Designing a nanobody against an HPr domain-containing protein from Enterovibrio

The nanobody covers a target surface made of one face of a helix, the edge of a neighbouring strand and the loops around them. Hydrophobic side chains lie there beside several acidic ones.

Target sequence: MEEHVKAKVWLTGGFDLHVRPAARLARLMQGYDARVELAETVDGPWVCATRQAALVRLKLRSDYPVYIRASGQDKIAAMSVIVDCLEGVDCQQRENR

Starting nanobody: EVQLVESGGGLVQPGGSLRLSCTASGMSGAIISMGWYRQAPGNQRELAATITSGRITRYADSVKGRFTISRDKNTVYLQMNSLKPEDTAVYYCHLFIIDPDEIIYSYWGQGTQVTVSS

Predicted starting complex, target first:
Amino acid sequence: MEEHVKAKVWLTGGFDLHVRPAARLARLMQGYDARVELAETVDGPWVCATRQAALVRLKLRSDYPVYIRASGQDKIAAMSVIVDCLEGVDCQQRENR
Amino acid sequence: EVQLVESGGGLVQPGGSLRLSCTASGMSGAIISMGWYRQAPGNQRELAATITSGRITRYADSVKGRFTISRDKNTVYLQMNSLKPEDTAVYYCHLFIIDPDEIIYSYWGQGTQVTVSS
């Protein structure tokens, strides 16, 4: 049974998902028993948050929201972490739990 | 509309204590978690403490043993003891809710200044 939780997030100014932040986010998301995906529109296309290269190609702008969906056992915890990251919170220490 | 009302900040000497409070209102969904994040000048905003609806707490390593988060309905508190100059920051209340359509929303307070100075 694949129920999603969803979020719609506007990026904090200055946030940029280039190579290093994308790699950190991808590694952080691998620690959750959840499938987390991002999109530029409500209908996709959806990018898996554990895929660094796909995250880098995602065109993120402050005047458009980022759509996020998550499923799996850790979907709430994973969602809270990725929303923090996108809102400019220091998430490089969000290793577990 | 969602509102977060913060209070309790101020100026305190090293070793002192402060208690922050934040009351959430206007939600059209269930609270998943509430918490406190802080931002010192020149730094990113970082987690200080969070508490879930199931009363699971999480603390930054830098505040463990000194800060205690608690929640009473829609109000979250942060008891800050043994304060250090490094705790000087703007403290932001944070609210994570889920609405009936399974959409999660993140809300931030306006921030309250905590200054620890000898």

Residues are numbered sequentially along each chain, without an antibody numbering scheme. All structures and binding effects described here come from computer prediction, and none from laboratory measurement.

At the start, the binder's CDR3 loop pairs backbone to backbone with target Lys6 and lies against the helix. The binder's framework residues Tyr37, Gln44, Arg45 and Trp108 meet the end of that helix and the following loop. Each step edits the parent sequence, meaning the best design so far, and is compared with it.

Step 1. What happens with asparagine in place of Glu102 and valine in place of Ile104, both in the binder's CDR3? Prediction: The pair is expected to help, and both edits enter the parent sequence. Both positions keep their backbone hydrogen bonds to target Lys6. Asn102 adds a hydrogen bond to target Glu3, while Val104 stays against target Met79 but gives up Val5. A neutral amide plausibly suits Glu3 better than another acid does, though neither edit is tested alone.

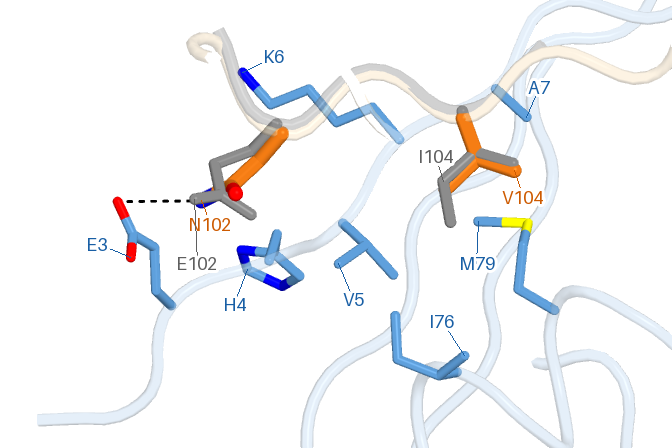
Asparagine in place of Glu102 and valine in place of Ile104 near target Glu3, Val5, Lys6 and Met79, with old side chains gray, new ones orange and target residues blue. Throughout, dashed lines are the polar contacts of just the one model drawn; some don't hold up in repeat predictions, and the text doesn't count them.

Step 2. How does glycine fare in place of the binder's Phe96, in CDR3? Prediction: The variant is predicted to bind far worse and is dropped. Phe96 rests on Met79, Ser80 and Val83 of the target helix, whereas the glycine variant cannot be placed reliably on the target. Removing the ring probably leaves a hollow in the interface.

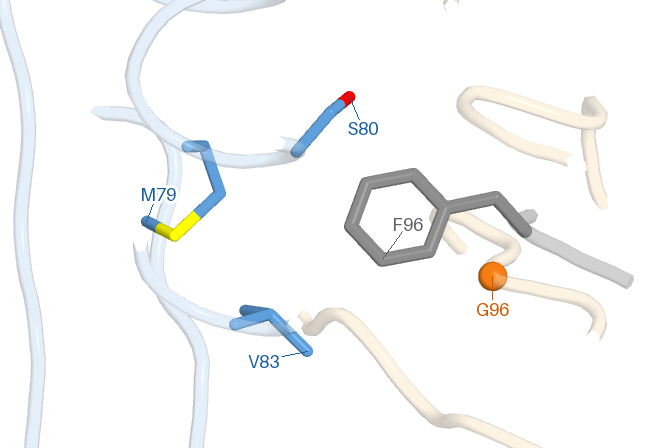
Glycine in place of Phe96, with target Met79, Ser80 and Val83.

Step 3. What about isoleucine in place of Phe96, together with glutamine in place of Asn102? Prediction: This design ranks lower, so the parent sequence stands. Ile96 reaches target Ser80 and Val83 but misses Met79. Gln102 keeps the backbone bond to target Lys6, yet trades the Glu3 hydrogen bond for contact with Val5. The binder shifts, and its Gln44 and Arg45 lose their hold on target Gly88 and Asp90. Either edit could be responsible.

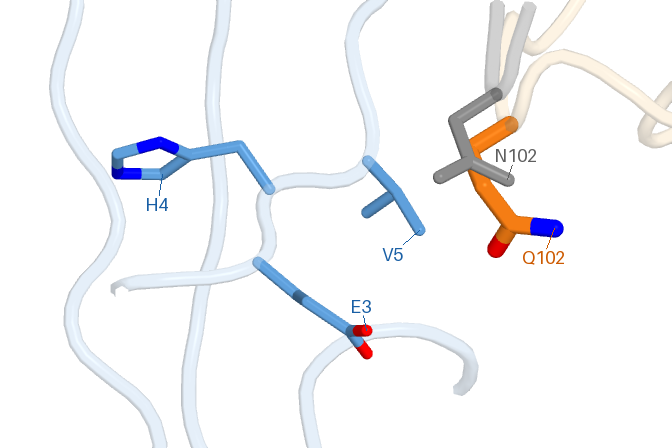
Glutamine in place of Asn102, with target Glu3, His4 and Val5.

Step 4. What follows from lysine in place of Arg58 in the binder's CDR2 and glycine in place of Val104? Prediction: The combination is predicted to be severely damaging, and neither edit is kept. Position 58 exchanges contact with target Asn96 for a salt bridge to Asp84. Gly104 retains the backbone bond to target Lys6 but has no side chain to cover Met79. The binder moves, and its Tyr37 no longer packs against target Asp84 and Val89. A new salt bridge evidently does not guarantee a better interface.

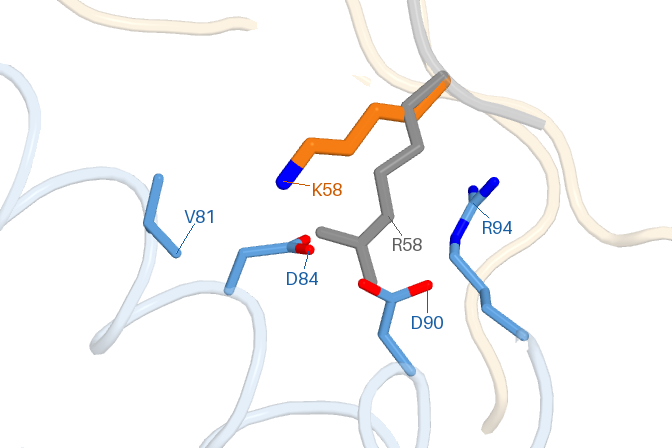
Lysine in place of Arg58, with target Asp84, Asp90 and Arg94 and the parent binder laid onto the variant's pose.

Step 5. How does the binder respond to valine in place of Phe96? Prediction: The edit is expected to hurt badly and is discarded. Where the ring covers target Met79, Ser80 and Val83, valine only grazes Val83 and Asp84. The binder settles differently, and its Tyr37 loses its original contacts with target Asp84 and Val89. Valine is hydrophobic but seems too short for this site.

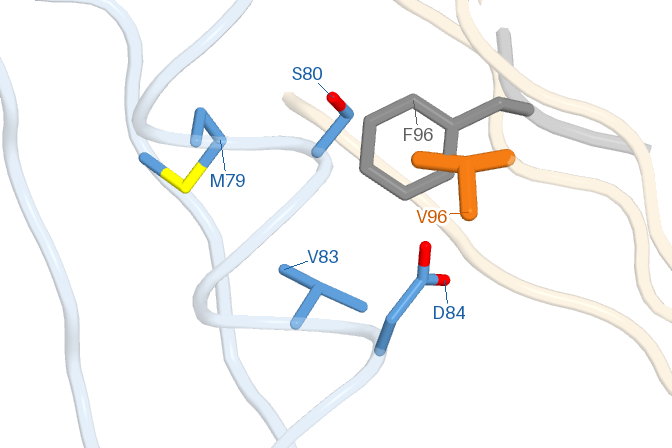
Valine in place of Phe96, with target Met79, Ser80, Val83 and Asp84.

Step 6. What does tryptophan do in place of Ile103, in the binder's CDR3? Prediction: The design is predicted to bind more tightly and becomes the parent sequence. Isoleucine only brushes target Lys6, but tryptophan spreads over Lys6, Ala7, Val42 and Tyr67. The binder's Asp101 also gains a backbone hydrogen bond to target Lys6, and its Asn102 meets target Val5. The broad indole ring likely buries surface that isoleucine leaves exposed.

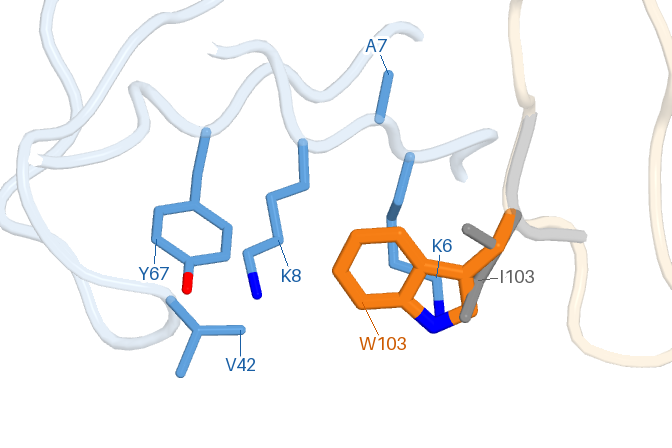
Tryptophan in place of Ile103, with target Lys6, Ala7, Val42 and Tyr67.

Step 7. What is the effect of glutamate in place of Trp103 and tyrosine in place of Ser106, also in CDR3? Prediction: The variant ranks far lower and is set aside. In the parent, Trp103 covers the patch around target Tyr67 and Ser106 hydrogen-bonds to target Glu87. With both replaced, no dependable arrangement of the complex emerges. Glutamate may suit that largely nonpolar patch poorly, and tyrosine may crowd the helix, but their effects cannot be separated.

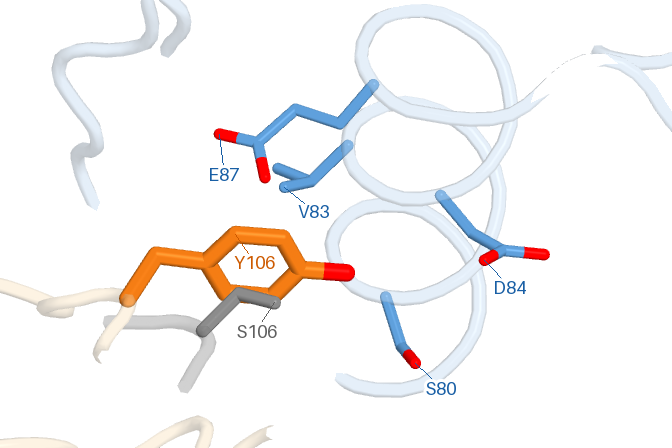
Tyrosine in place of Ser106, with target Ser80, Val83, Asp84 and Glu87.

Step 8. How does aspartate fare in place of Ser106? Prediction: The edit is predicted to be tolerated, ranking about level with the parent, which is retained. Serine's hydrogen bond to target Glu87 gives way to two negative charges close together. That would normally be unfavorable, so the result suggests that this particular bond contributes little.

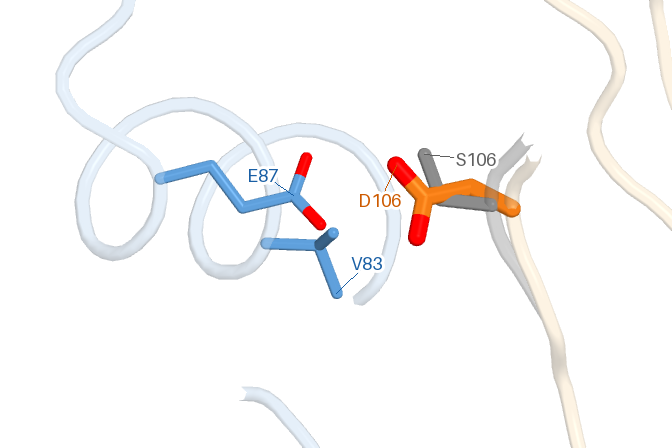
Aspartate in place of Ser106, with target Val83 and Glu87.

Step 9. What happens with phenylalanine in place of Ile32, in the binder's CDR1? Prediction: The design is predicted to bind much more weakly, and Ile32 stays. Like isoleucine, the ring touches target Ile76, and it extends to Met79 as well. However, the binder's Phe96 loses target Met79 and its Asn102 loses target Val5. The extra bulk may compete with CDR3 for room.

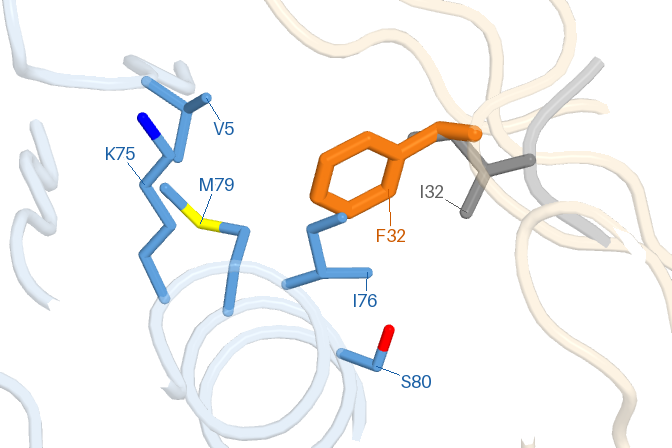
Phenylalanine in place of Ile32, with target Val5, Ile76 and Met79.

Step 10. What comes of asparagine in place of Phe96? Prediction: It is expected to hurt greatly and is not adopted. Asparagine hydrogen-bonds to target Asp84 but abandons the ring's packing on Met79, Ser80 and Val83. The binder shifts, breaking the hydrogen bonds from its Tyr37 to target Asp84 and from its Gln44 to target Gly88. A short polar side chain may reach the acid only by disturbing the wider fit.

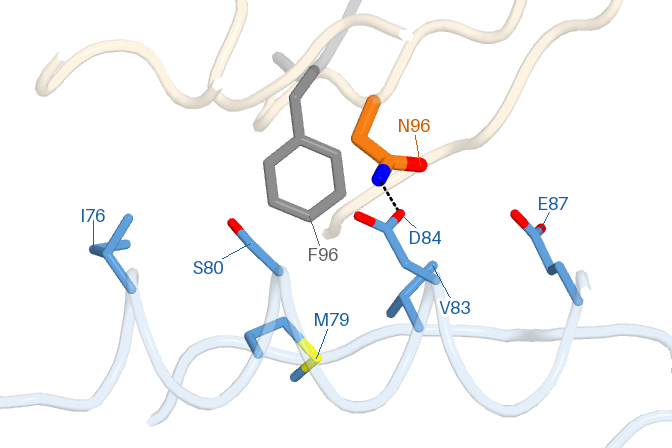
Asparagine in place of Phe96, with target Met79, Ser80, Val83 and Asp84.

Step 11. How does valine perform in place of Ile98, in the binder's CDR3? Prediction: The variant is predicted to bind far worse, leaving the parent unchanged. Isoleucine lightly touches target Val5 and Ile76, while valine makes no lasting contact. The binder's Val104 also loses target Met79, its Ser106 loses target Glu87, and its Glu46 comes near the like-charged target Asp90. So large a penalty for one carbon suggests that Ile98 helps to shape the loop.

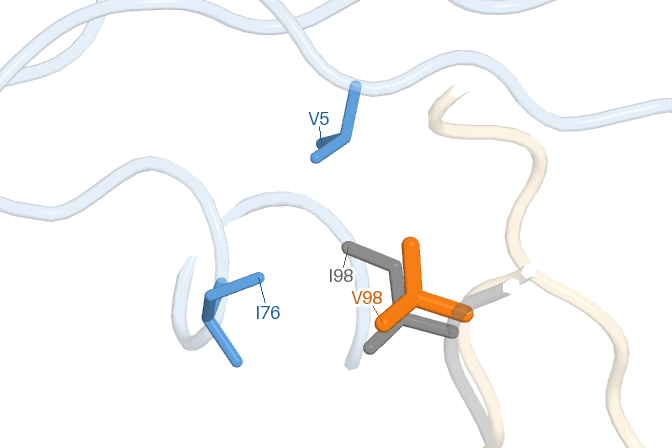
Valine in place of Ile98, with target Val5 and Ile76.

Step 12. What about glutamine in place of Asp101, in the binder's CDR3? Prediction: The ranking is essentially unchanged, and the parent keeps Asp101. Both residues hydrogen-bond to target Lys6 through their backbone, which probably explains why the side chain matters little.

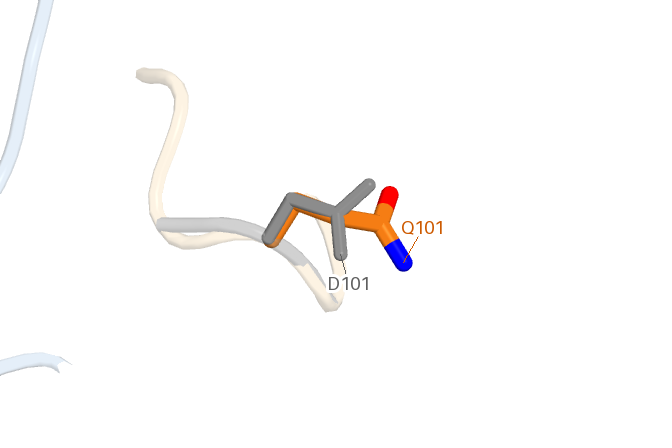
Glutamine in place of Asp101, with no target residue near enough to be drawn.

Step 13. What follows from methionine in place of Ile98? Prediction: The edit is predicted to be damaging and is left out. Methionine skims target Val5 but loses isoleucine's light contact with Ile76. The binder's Asn102 gains a hydrogen bond to the backbone of target His4. As with valine, though, binder Val104 leaves target Met79 and binder Glu46 approaches target Asp90. The loop may need isoleucine's combination of length and branching.

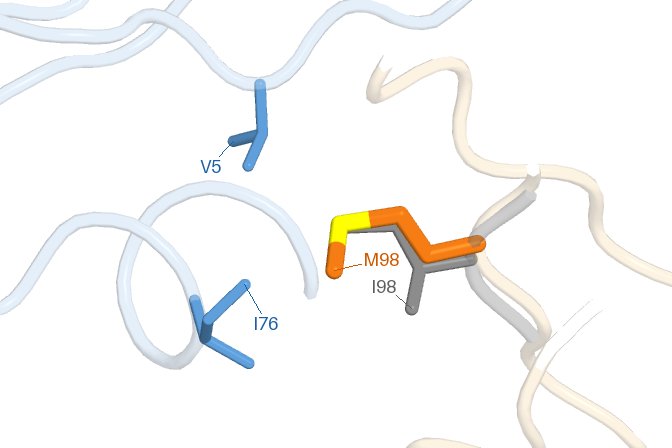
Methionine in place of Ile98, with target Val5 and Ile76.

Step 14. How does glycine fare in place of Ser106? Prediction: This design ranks lower, so serine remains. The hydrogen bond to target Glu87 disappears. The binder's Phe96 and Val104 also lose target Met79, and its Asn102 loses target Val5. Since aspartate is tolerated without that hydrogen bond, the likelier cause is that flexible glycine loosens CDR3.

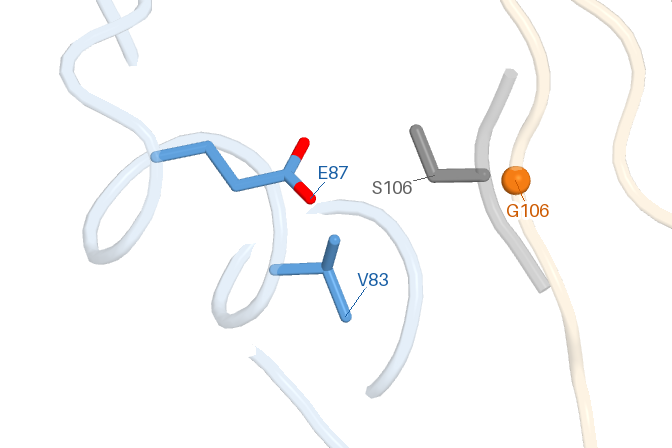
Glycine in place of Ser106, with target Val83 and Glu87.

Step 15. What does phenylalanine do in place of Trp103? Prediction: The variant is predicted to bind far more weakly, and tryptophan is retained. Phenylalanine still lies on target Lys6 and Ala7 but falls short of Val42 and Tyr67. Being aromatic is apparently not enough, as the patch seems to need tryptophan's wider ring system.

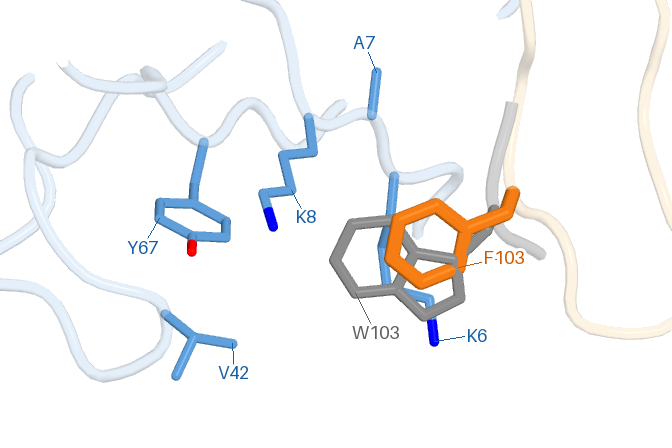
Phenylalanine in place of Trp103, with target Lys6, Ala7, Val42 and Tyr67.

Step 16. What is the effect of arginine in place of Phe96? Prediction: The edit is predicted to be advantageous and is carried forward. Arginine gives up target Met79 and Val83, keeps Ser80 and forms a salt bridge with Asp84. The binder's Arg58 gains contact with target Arg97, while its Ser106 and Trp108 lose their hydrogen bonds to target Glu87. Unlike the smaller replacements, arginine is probably long enough to occupy the site while offering its charge to the acid.

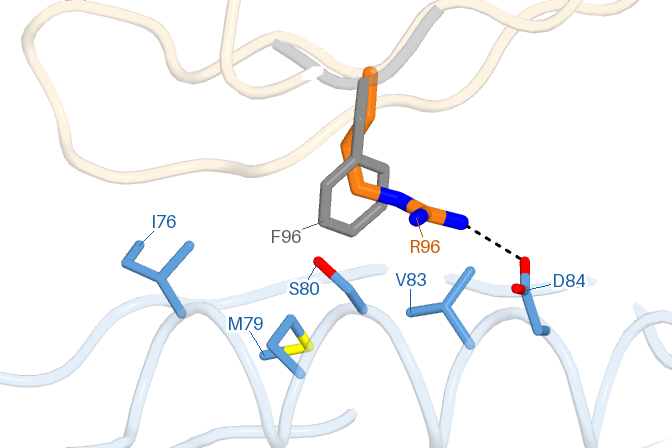
Arginine in place of Phe96, with target Met79, Ser80, Val83 and Asp84.

The best design overall carries Arg96, Asn102, Trp103 and Val104. It is predicted to bind far better than the starting nanobody, and its interface is modelled with confidence.

Final nanobody: EVQLVESGGGLVQPGGSLRLSCTASGMSGAIISMGWYRQAPGNQRELAATITSGRITRYADSVKGRFTISRDKNTVYLQMNSLKPEDTAVYYCHLRIIDPDNWVYSYWGQGTQVTVSS

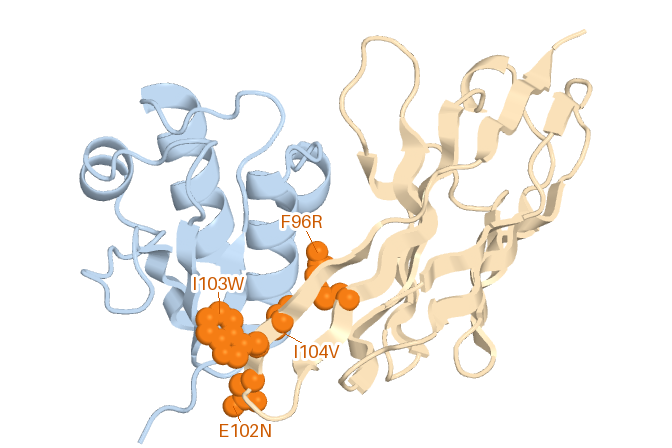
The whole final complex, with the target pale blue, the binder pale orange and side chains that differ from the start as orange spheres.

The predictions favor a binder whose CDR3 backbone pairs with target Lys6, with tryptophan at binder position 103 spanning target Lys6, Ala7, Val42 and Tyr67. Binder position 96 calls for a large side chain against the helix, ideally arginine, which reaches target Asp84. Neutral Asn102 near target Glu3 and hydrophobic Val104 on target Met79 are favored as a pair. Isoleucine is preferred at binder positions 32 and 98, while 101 accepts glutamine and 106 accepts aspartate.

The binder's unedited Tyr37, Gln44, Arg45 and Trp108 complete the interface along target Asp84 and Gly88 to Asp90. The predictions argue against small residues at binder position 96, a smaller ring at 103, added bulk at 32 and glycine at 106. They also caution against gaining a polar contact at the cost of displacing the framework.